# Shaping a minibinder for a DUF3859 protein

The target is a DUF3859 domain-containing protein from an uncultured *Tateyamaria* species. Its binding site spans several strands, neighbouring loops and a small part of a helix.

Target sequence: MGLRAAMALVLCGSAAQAQSAPDIAAPLFYLTHGINCVPKAGKVVTGQDTVDGEIIQYESKGLPILIQTTRVPAKVGISMMTAFGVHPDTPPGVLTATVTHPPMGAQNTTHQTWQIDIKGGDQKAMGYLLEDTFEEVTGPWVFTLHLEGAAVMRSVFSLVPPDDAPEVMDRCFPDVVPGS

Starting 76-residue minibinder: MEIYRVLVIGDNFNVALVDMTEEQLDELYEKAEREAKDDDEFYEVYFDVVADYLEEHGYSVDDIVEMFAQRLSDIQ

Here is the predicted structure of the unmutated complex.
């Protein structure tokens, strides 16, 4: 009886949390997802503050960059989003949108809910912009859509300490002083 | 030749997803540079220039709030 040597590589721990494709069901369909990591930096250079004549360069001809990942550095100024379409034959309706996240802020808030009107042929997005440091909470951020009580979308982002996503941080904040 | 995927977000979370060549995007950028009064106005004009382009090509995203780009070579 031969012994099977199962090669269990120890490198699977962090990558499994970072890459989760959205789960989307009819009448919705997937368009794209990702994070926006430099709209504030690119926007800020107009009219006010370039650091003593320095110009923050956009990679994309003056537009902020969308990075297709679910691994989110927990840093103010980063947003995450999922974009979806609505099949053409869908009657007008209302999605219940929910974001669920680890406890944040003084009230230990764990979720927020809002409504999105839809009709056949629409293209929409849902997401979250990190605006304050109390929102920099690591862990799973789960976005769901319900239509008439049925779940039609689940999208999961993994917020991580910025030091744990150096490749995203290097791309999003390449010339942040110091260290560049 | 680079291809950019431009995501345009308007009011009420409406989006358009449009692939443009680098040359097409450069033309829109340059048009905004010519039409903007100054640097303070540039991005407002640029969003309008992109919106006009999208409308000409059959997309409808009213009151653009944000635009993002991805280089298609960066997506797998």
């Amino acid at each position: 009886m031969g012994l099977r040597a199962a090669m269990a590589l120890v490198l699977c721990g962090s990558a499994a949390q970072a890459q989760s494709a959205p789960d989307i069901a009819a009448p919705l369909f997937y368009l794209t997802h990702g994070i926006n990591c430099v709209p504030k930096a690119g926007k800020v250079v107009t009219g006010q503050d370039t650091v003593d004549g320095e110009i923050i360069q956009y990679e994309s001809k003056g537009l902020p960059i969308l990075i297709q990942t679910t691994r989110v550095p927990a840093k103010v100024g980063i947003s995450m989003m999922t974009a979806f379409g609505v099949h053409p034959d869908t009657p007008p309706g209302v999605l219940t949108a929910t974001v669920t996240h680890p406890p944040m802020g003084a009230q230990n808030t764990t979720h927020q809910t809002w409504q999105i009107d839809i009709k056949g042929g629409d293209q929409k997005a849902m997401g979250y912009l990190l605006e304050d440091t109390f929102e920099e909470v690591t862990g799973p951020w789960v976005f769901t859509l319900h239509l008439e009580g049925a779940a039609v979308m689940r999208s999961v982002f993994s917020l991580v300490p910025p030091d744990d996503a150096p490749e995203v941080m290097d791309r999003c904040f390449p010339d942040v002083v110091p260290g560049s | 030749m680079e291809i950019y995927r431009v995501l345009v977000i308007g009011d009420n979370f409406n989006v358009a997803l449009v692939d443009m060549t680098e040359e097409q995007l450069d033309e829109l950028y340059e048009k905004a540079e010519r039409e903007a009064k100054d640097d303070d106005e540039f991005y407002e004009v640029y969003f309008d220039v992109v919106a006009d382009y999208l409308e000409e090509h059959g997309y409808s995203v009213d009151d653009i709030v944000e635009m993002f780009a991805q280089r298609l070579s960066d997506i797998q």

All structures and outcomes here are computed, not measured in an experiment. Each mutant is built from the best design so far and compared with it. Residues belong to the binder unless identified as the target's.

## 1. Tyr29→Trp

Where does Tyr29→Trp stand against the starting design? Predicted binding is about level, so tyrosine stays. In the first helix, Tyr29 rests against target Lys61 and Gly62, while the bulkier tryptophan finds no steady partner. The binder shifts, bringing Phe68 against target Ile65 but parting Glu22 and Leu25 from target Lys61.

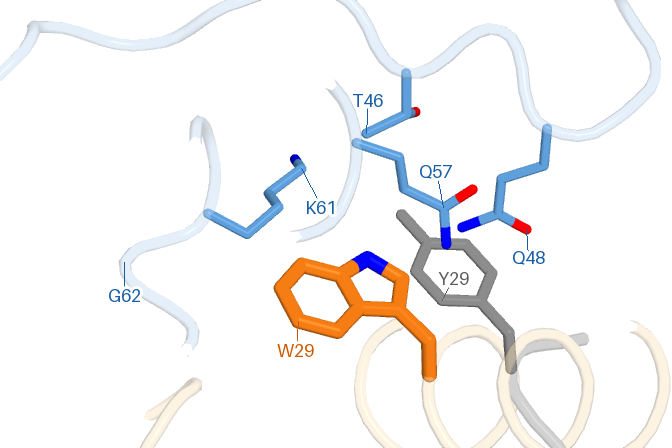
Tyr29→Trp near target Lys61 and Gly62, with the old side chain gray, the new one orange and target residues blue. Each close-up shows one of several predicted models, with close polar atoms joined by dashes; the text follows the consensus of the predictions, so the two can differ.

## 2. Asp26→Glu/Phe68→Tyr/Asp74→Arg

With these replacements, does the binder hold on any differently? Not really, the prediction says, and they are dropped. Tyr68 adds packing against target Ile65, and Arg74 removes a negative charge near target Glu59. However, Glu26 loses aspartate's salt bridge to target Lys61, so gains and losses may cancel.

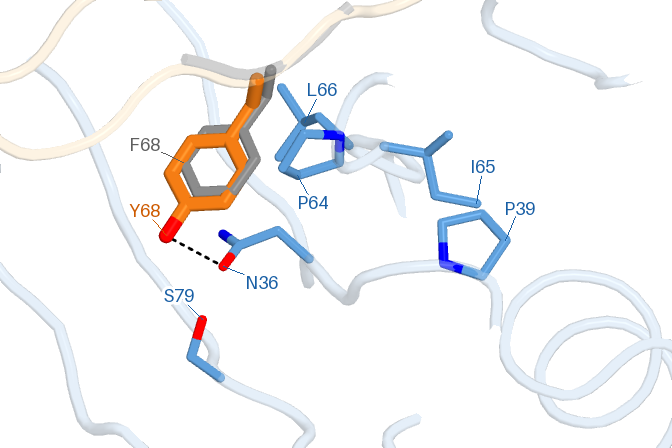
Phe68→Tyr with target Asn36, Pro64 and Ile65.

## 3. Ile75→Val

Is Ile75→Val favourable for binding? It is predicted to be, and valine is kept. Either side chain only grazes target Gln68 from this loop. Elsewhere, Leu7 loses contact with target Thr32, and Tyr29 with target Gly62, so the contacts do not explain the gain.

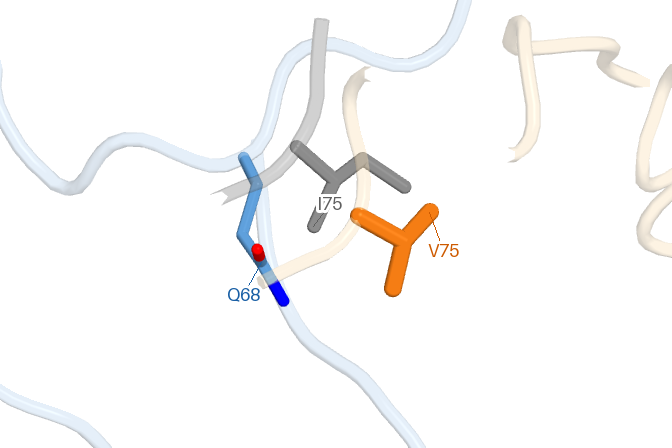
Ile75→Val beside target Gln68.

## 4. Leu7→Ile

Does Leu7→Ile give better affinity? Yes, computed affinity improves, and isoleucine carries forward. This first-strand position switches its packing from target Met81 to target Leu66, while Asp26 meets target Lys61 and Met67 meets target Leu63. Isoleucine branches close to the backbone, a shape that suits strands and may help here.

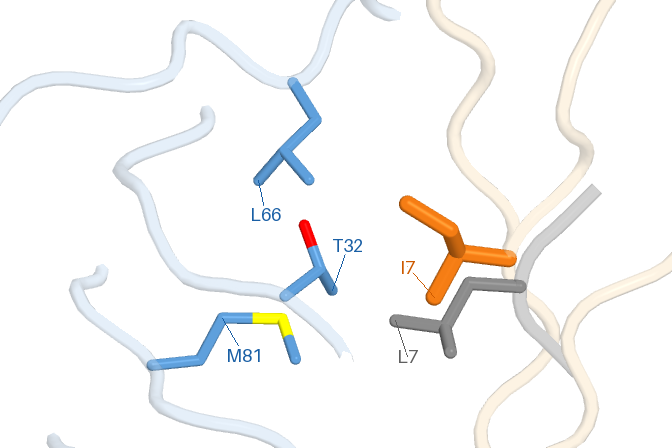
Leu7→Ile with target Thr32, Leu66 and Met81.

## 5. Leu72→Phe

How does Leu72→Phe compare with the best design so far? It falls behind in predicted binding and is discarded. Neither side chain has a steady target partner at this loop position. The binder shifts and Tyr43 loses contact with target Val44, suggesting an indirect cost.

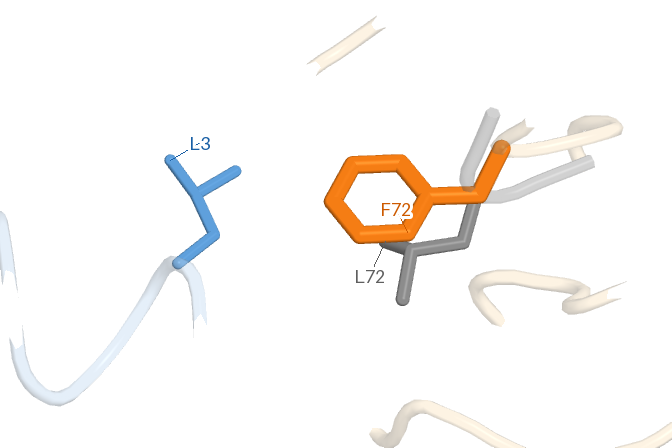
Leu72→Phe with target Leu3.

## 6. Glu27→Ser/Ala69→Lys

Does this pair change the binder's hold? Yes, the modelled hold improves, and both are kept. Lys69 preserves the third strand's backbone hydrogen bonds to target Pro64 and Leu66, and extends its packing from target Leu63 to Ile65 as well. As the binder shifts, Phe68 reaches target Leu66.

Lysine's long hydrocarbon stem may suit this greasy patch. Position 27 has no steady contact before or after, but its contribution cannot be separated out.

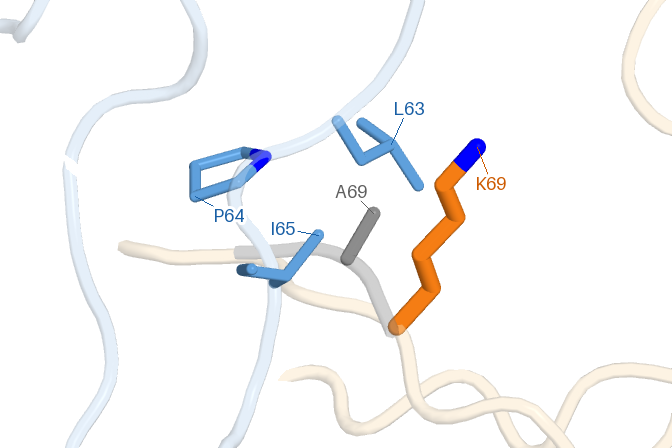
Ala69→Lys with target Leu63, Pro64 and Ile65.

## 7. Leu17→Ile/Gln70→Ile/Asp74→Glu

Is this trio favourable or unfavourable? Favourable for predicted binding, so all three stay. Ile17 settles against target Leu31, which leucine only brushes. Ile70 retains contact with target Leu66 and adds target Gln68. Glu74, longer than aspartate, forms a salt bridge with target Arg171.

The binder also moves: Glu30 pairs with target Lys61 and Gln76 engages target Gln68, though Ile7 leaves target Leu66. Both packing and charge pairing could contribute.

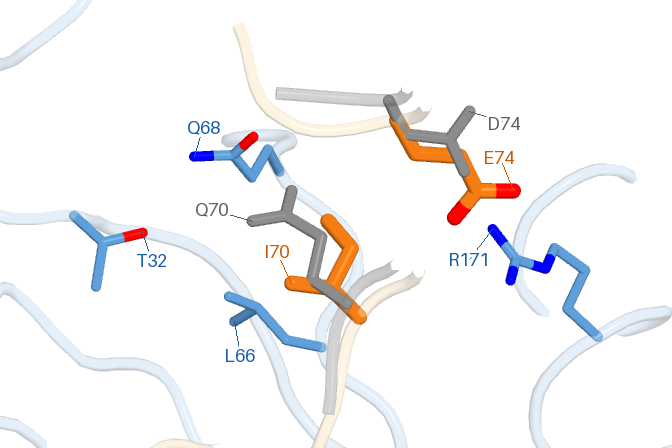
Gln70→Ile/Asp74→Glu with target Leu66, Gln68 and Arg171.

## 8. Asn12→Glu/Glu66→Arg

Do these replacements raise affinity? No, predicted affinity is far poorer, and neither is kept. Glu12 loses asparagine's backbone hydrogen bond to target Lys124, while Arg66, like glutamate, only skims the target. Losses elsewhere may matter too: Glu74 separates from target Arg171, and Gln76 from target Gln68.

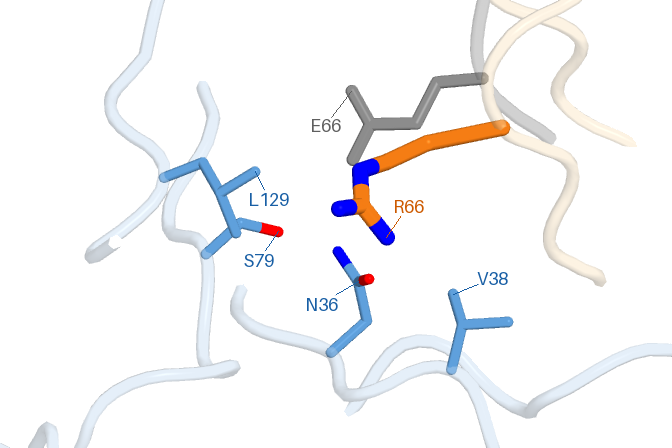
Glu66→Arg with target Asn36, Val38, Ser79 and Leu129.

## 9. Ile17→Arg/Glu30→Tyr

Where does this mutant stand? Far behind in computed binding, so it is set aside. Arg17 trades hydrophobic contact with target Leu31 for a hydrogen bond to target Gln123, and Tyr30 gives up the salt bridge to target Lys61. The binder shifts, breaking a backbone hydrogen bond between Val15 and target Gln123, along with Glu74's salt bridge. The new contacts apparently cannot compensate.

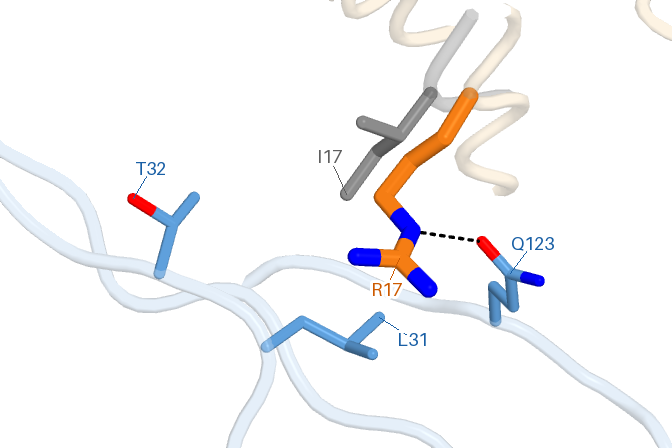
Ile17→Arg with target Leu31, Thr32 and Gln123.

## 10. Tyr29→Arg/Glu30→Gln

With this pair swapped in, is the grip any different? It is expected to be much the same, and the pair is not adopted. Arg29 lies against target Lys61 as tyrosine does, but neutral Gln30 loses its salt bridge. Asp39 pairs with that lysine instead, and Glu33 and Phe42 close around it, perhaps covering the loss.

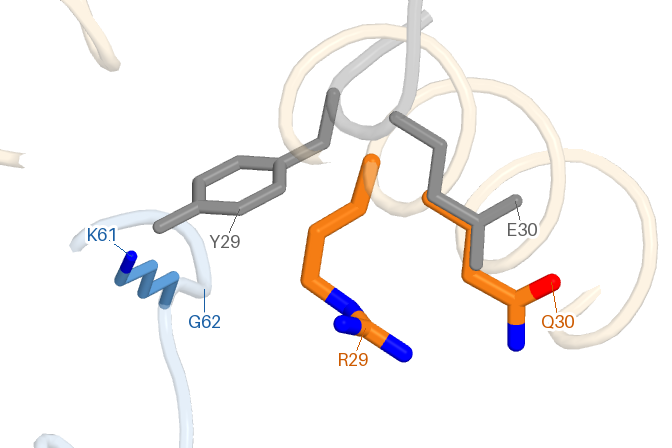
Tyr29→Arg/Glu30→Gln with target Lys61 and Gly62.

## 11. Phe68→Met

Does Phe68→Met help or hinder binding? The predicted effect is unfavourable, so phenylalanine stays. Its ring spans target Asn36, Pro64, Ile65, Leu66 and Met81, of which methionine here keeps only Asn36 and Leu66. Glu74 and Gln76 also lose their target partners. Reduced coverage may account for the setback in this design.

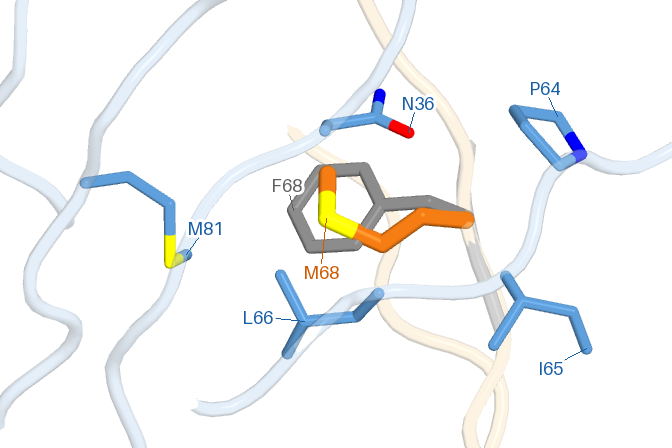
Phe68→Met with target Asn36, Pro64, Ile65, Leu66 and Met81.

## 12. Phe13→Gly/Lys69→Ala/Val75→Ile

Does this combination improve affinity? No, computed affinity is far poorer, and it is dropped. The binder cannot be placed reliably, so its new contacts are unknown.

Beforehand, Phe13 nestles against target Trp114 and Ile116 and pairs its backbone with target Ala125. Glycine removes the ring and may loosen the second strand. The other replacements restore starting residues, removing the lysine that reaches target Ser60 and Ile65 and undoing the helpful valine, so the blame may be shared.

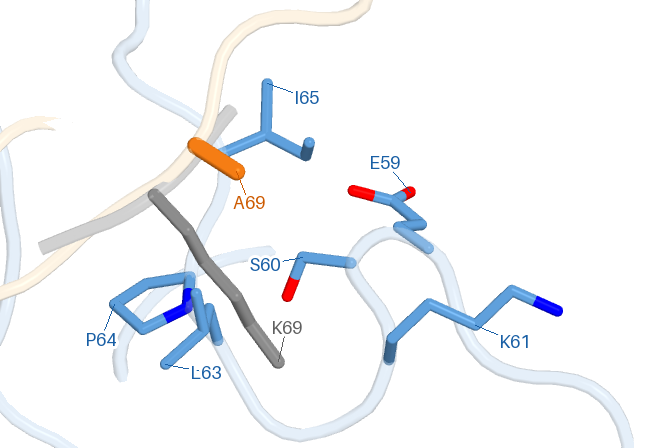
Lys69→Ala with target Ser60, Leu63, Pro64 and Ile65.

## 13. Tyr29→His/Lys69→Thr

Where does this pair land against the best design so far? Behind it in modelled binding, so neither carries forward. His29 only brushes target Lys61, where tyrosine rests. Thr69 keeps the backbone pairing but loses the hydrogen bond to target Ser60 and contact with target Ile65, plausibly because it is shorter. Glu30's salt bridge also disappears.

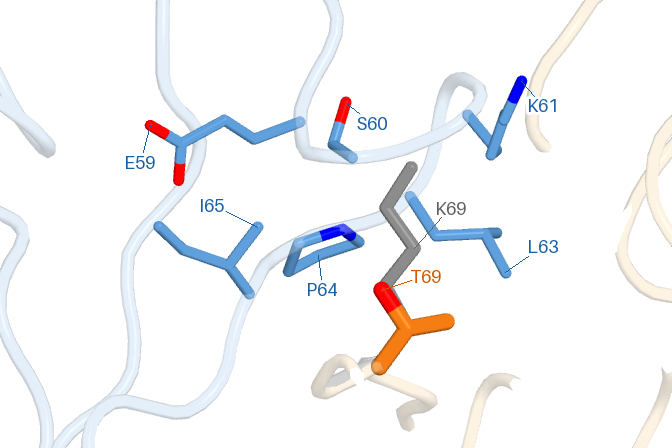
Lys69→Thr with target Ser60, Leu63, Pro64 and Ile65.

## 14. Tyr29→Trp/Val65→Thr/Phe68→Met

Do these replacements alter the hold? Yes, the binder is predicted to hold on better, and all are kept. Trp29 covers target Gly62 as well as Lys61, although Glu30 loses its salt bridge. Met68 retains phenylalanine's partners except target Ile65. Position 65 has no steady target contact either way.

Alone, Trp29 is neutral in the starting design and Met68 is harmful in mutant 11. Both make fuller contact here, suggesting that their value depends on the surrounding sequence.

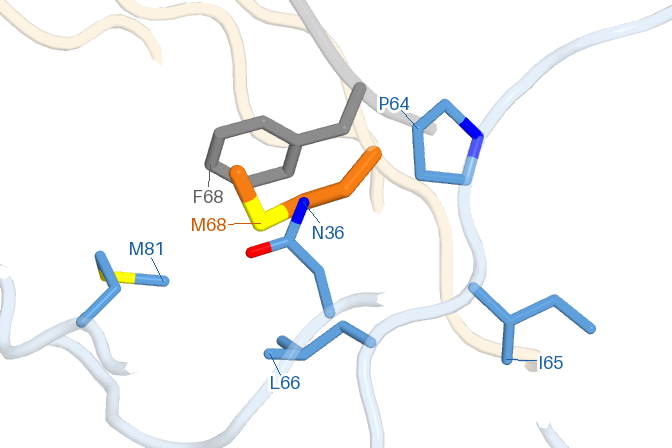
Phe68→Met with target Asn36, Pro64, Ile65, Leu66 and Met81.

## 15. Ile9→Leu/Asn12→Gly/Tyr46→Phe

Is this set favourable for binding? No, it is predicted to be unfavourable and is left out. Gly12 keeps the backbone hydrogen bond to target Lys124, and Phe46 sits more closely against target Leu63, while Leu9 loses a glancing contact with target Met81. The cost may lie elsewhere: Val15 stops packing against target Ala125, Glu74 loses its salt bridge and Gln76 its hydrogen bond.

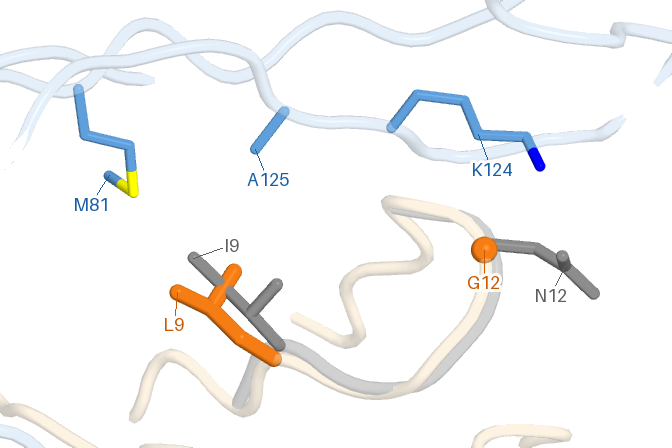
Ile9→Leu/Asn12→Gly with target Met81, Lys124 and Ala125.

## What this target wants

Mutant 14 is the best overall, with a confidently modelled interface and far better predicted binding than the start. It carries Ile7, Ile17, Ser27, Trp29, Thr65, Met68, Lys69, Ile70, Glu74 and Val75.

Final sequence: MEIYRVIVIGDNFNVAIVDMTEEQLDSLWEKAEREAKDDDEFYEVYFDVVADYLEEHGYSVDDITEMMKIRLSEVQ

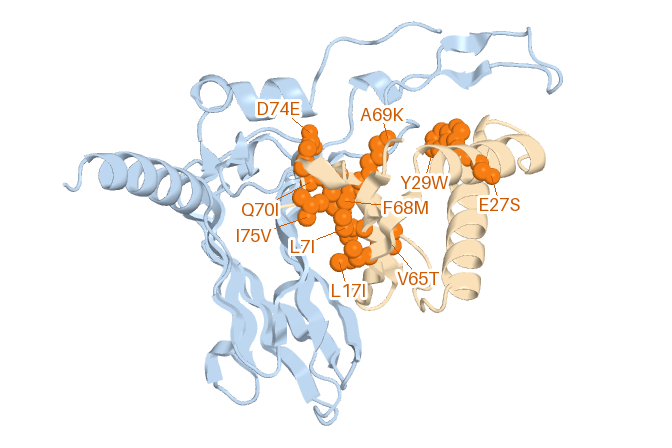
The final complex, with the target pale blue, the binder pale orange and side chains that differ from the start as orange spheres.

The predictions favour backbone pairing along the second and third strands: Phe13 and Val15 with target Ala125 and Gln123, and Lys69 with target Pro64 and Leu66. Around this framework they favour hydrophobic side chains, with Phe13 against target Trp114 and Ile116, Ile17 against target Leu31, and Met67, Met68 and Ile70 along target Leu63 to Gln68. Position 68 takes phenylalanine or methionine depending on context, while 69 appears to suit a long side chain.

The better-predicted designs also place an acid at 74 opposite target Arg171 and a large side chain at 29 against target Lys61, where a salt bridge seems optional. Ile7 and Val75 each help when introduced, despite little contact in the final complex.

The predictions discourage phenylalanine at 72 and combinations that strip the ring from 13, put arginine at 17, shorten 69 or pull Glu74 and Gln76 away from the target.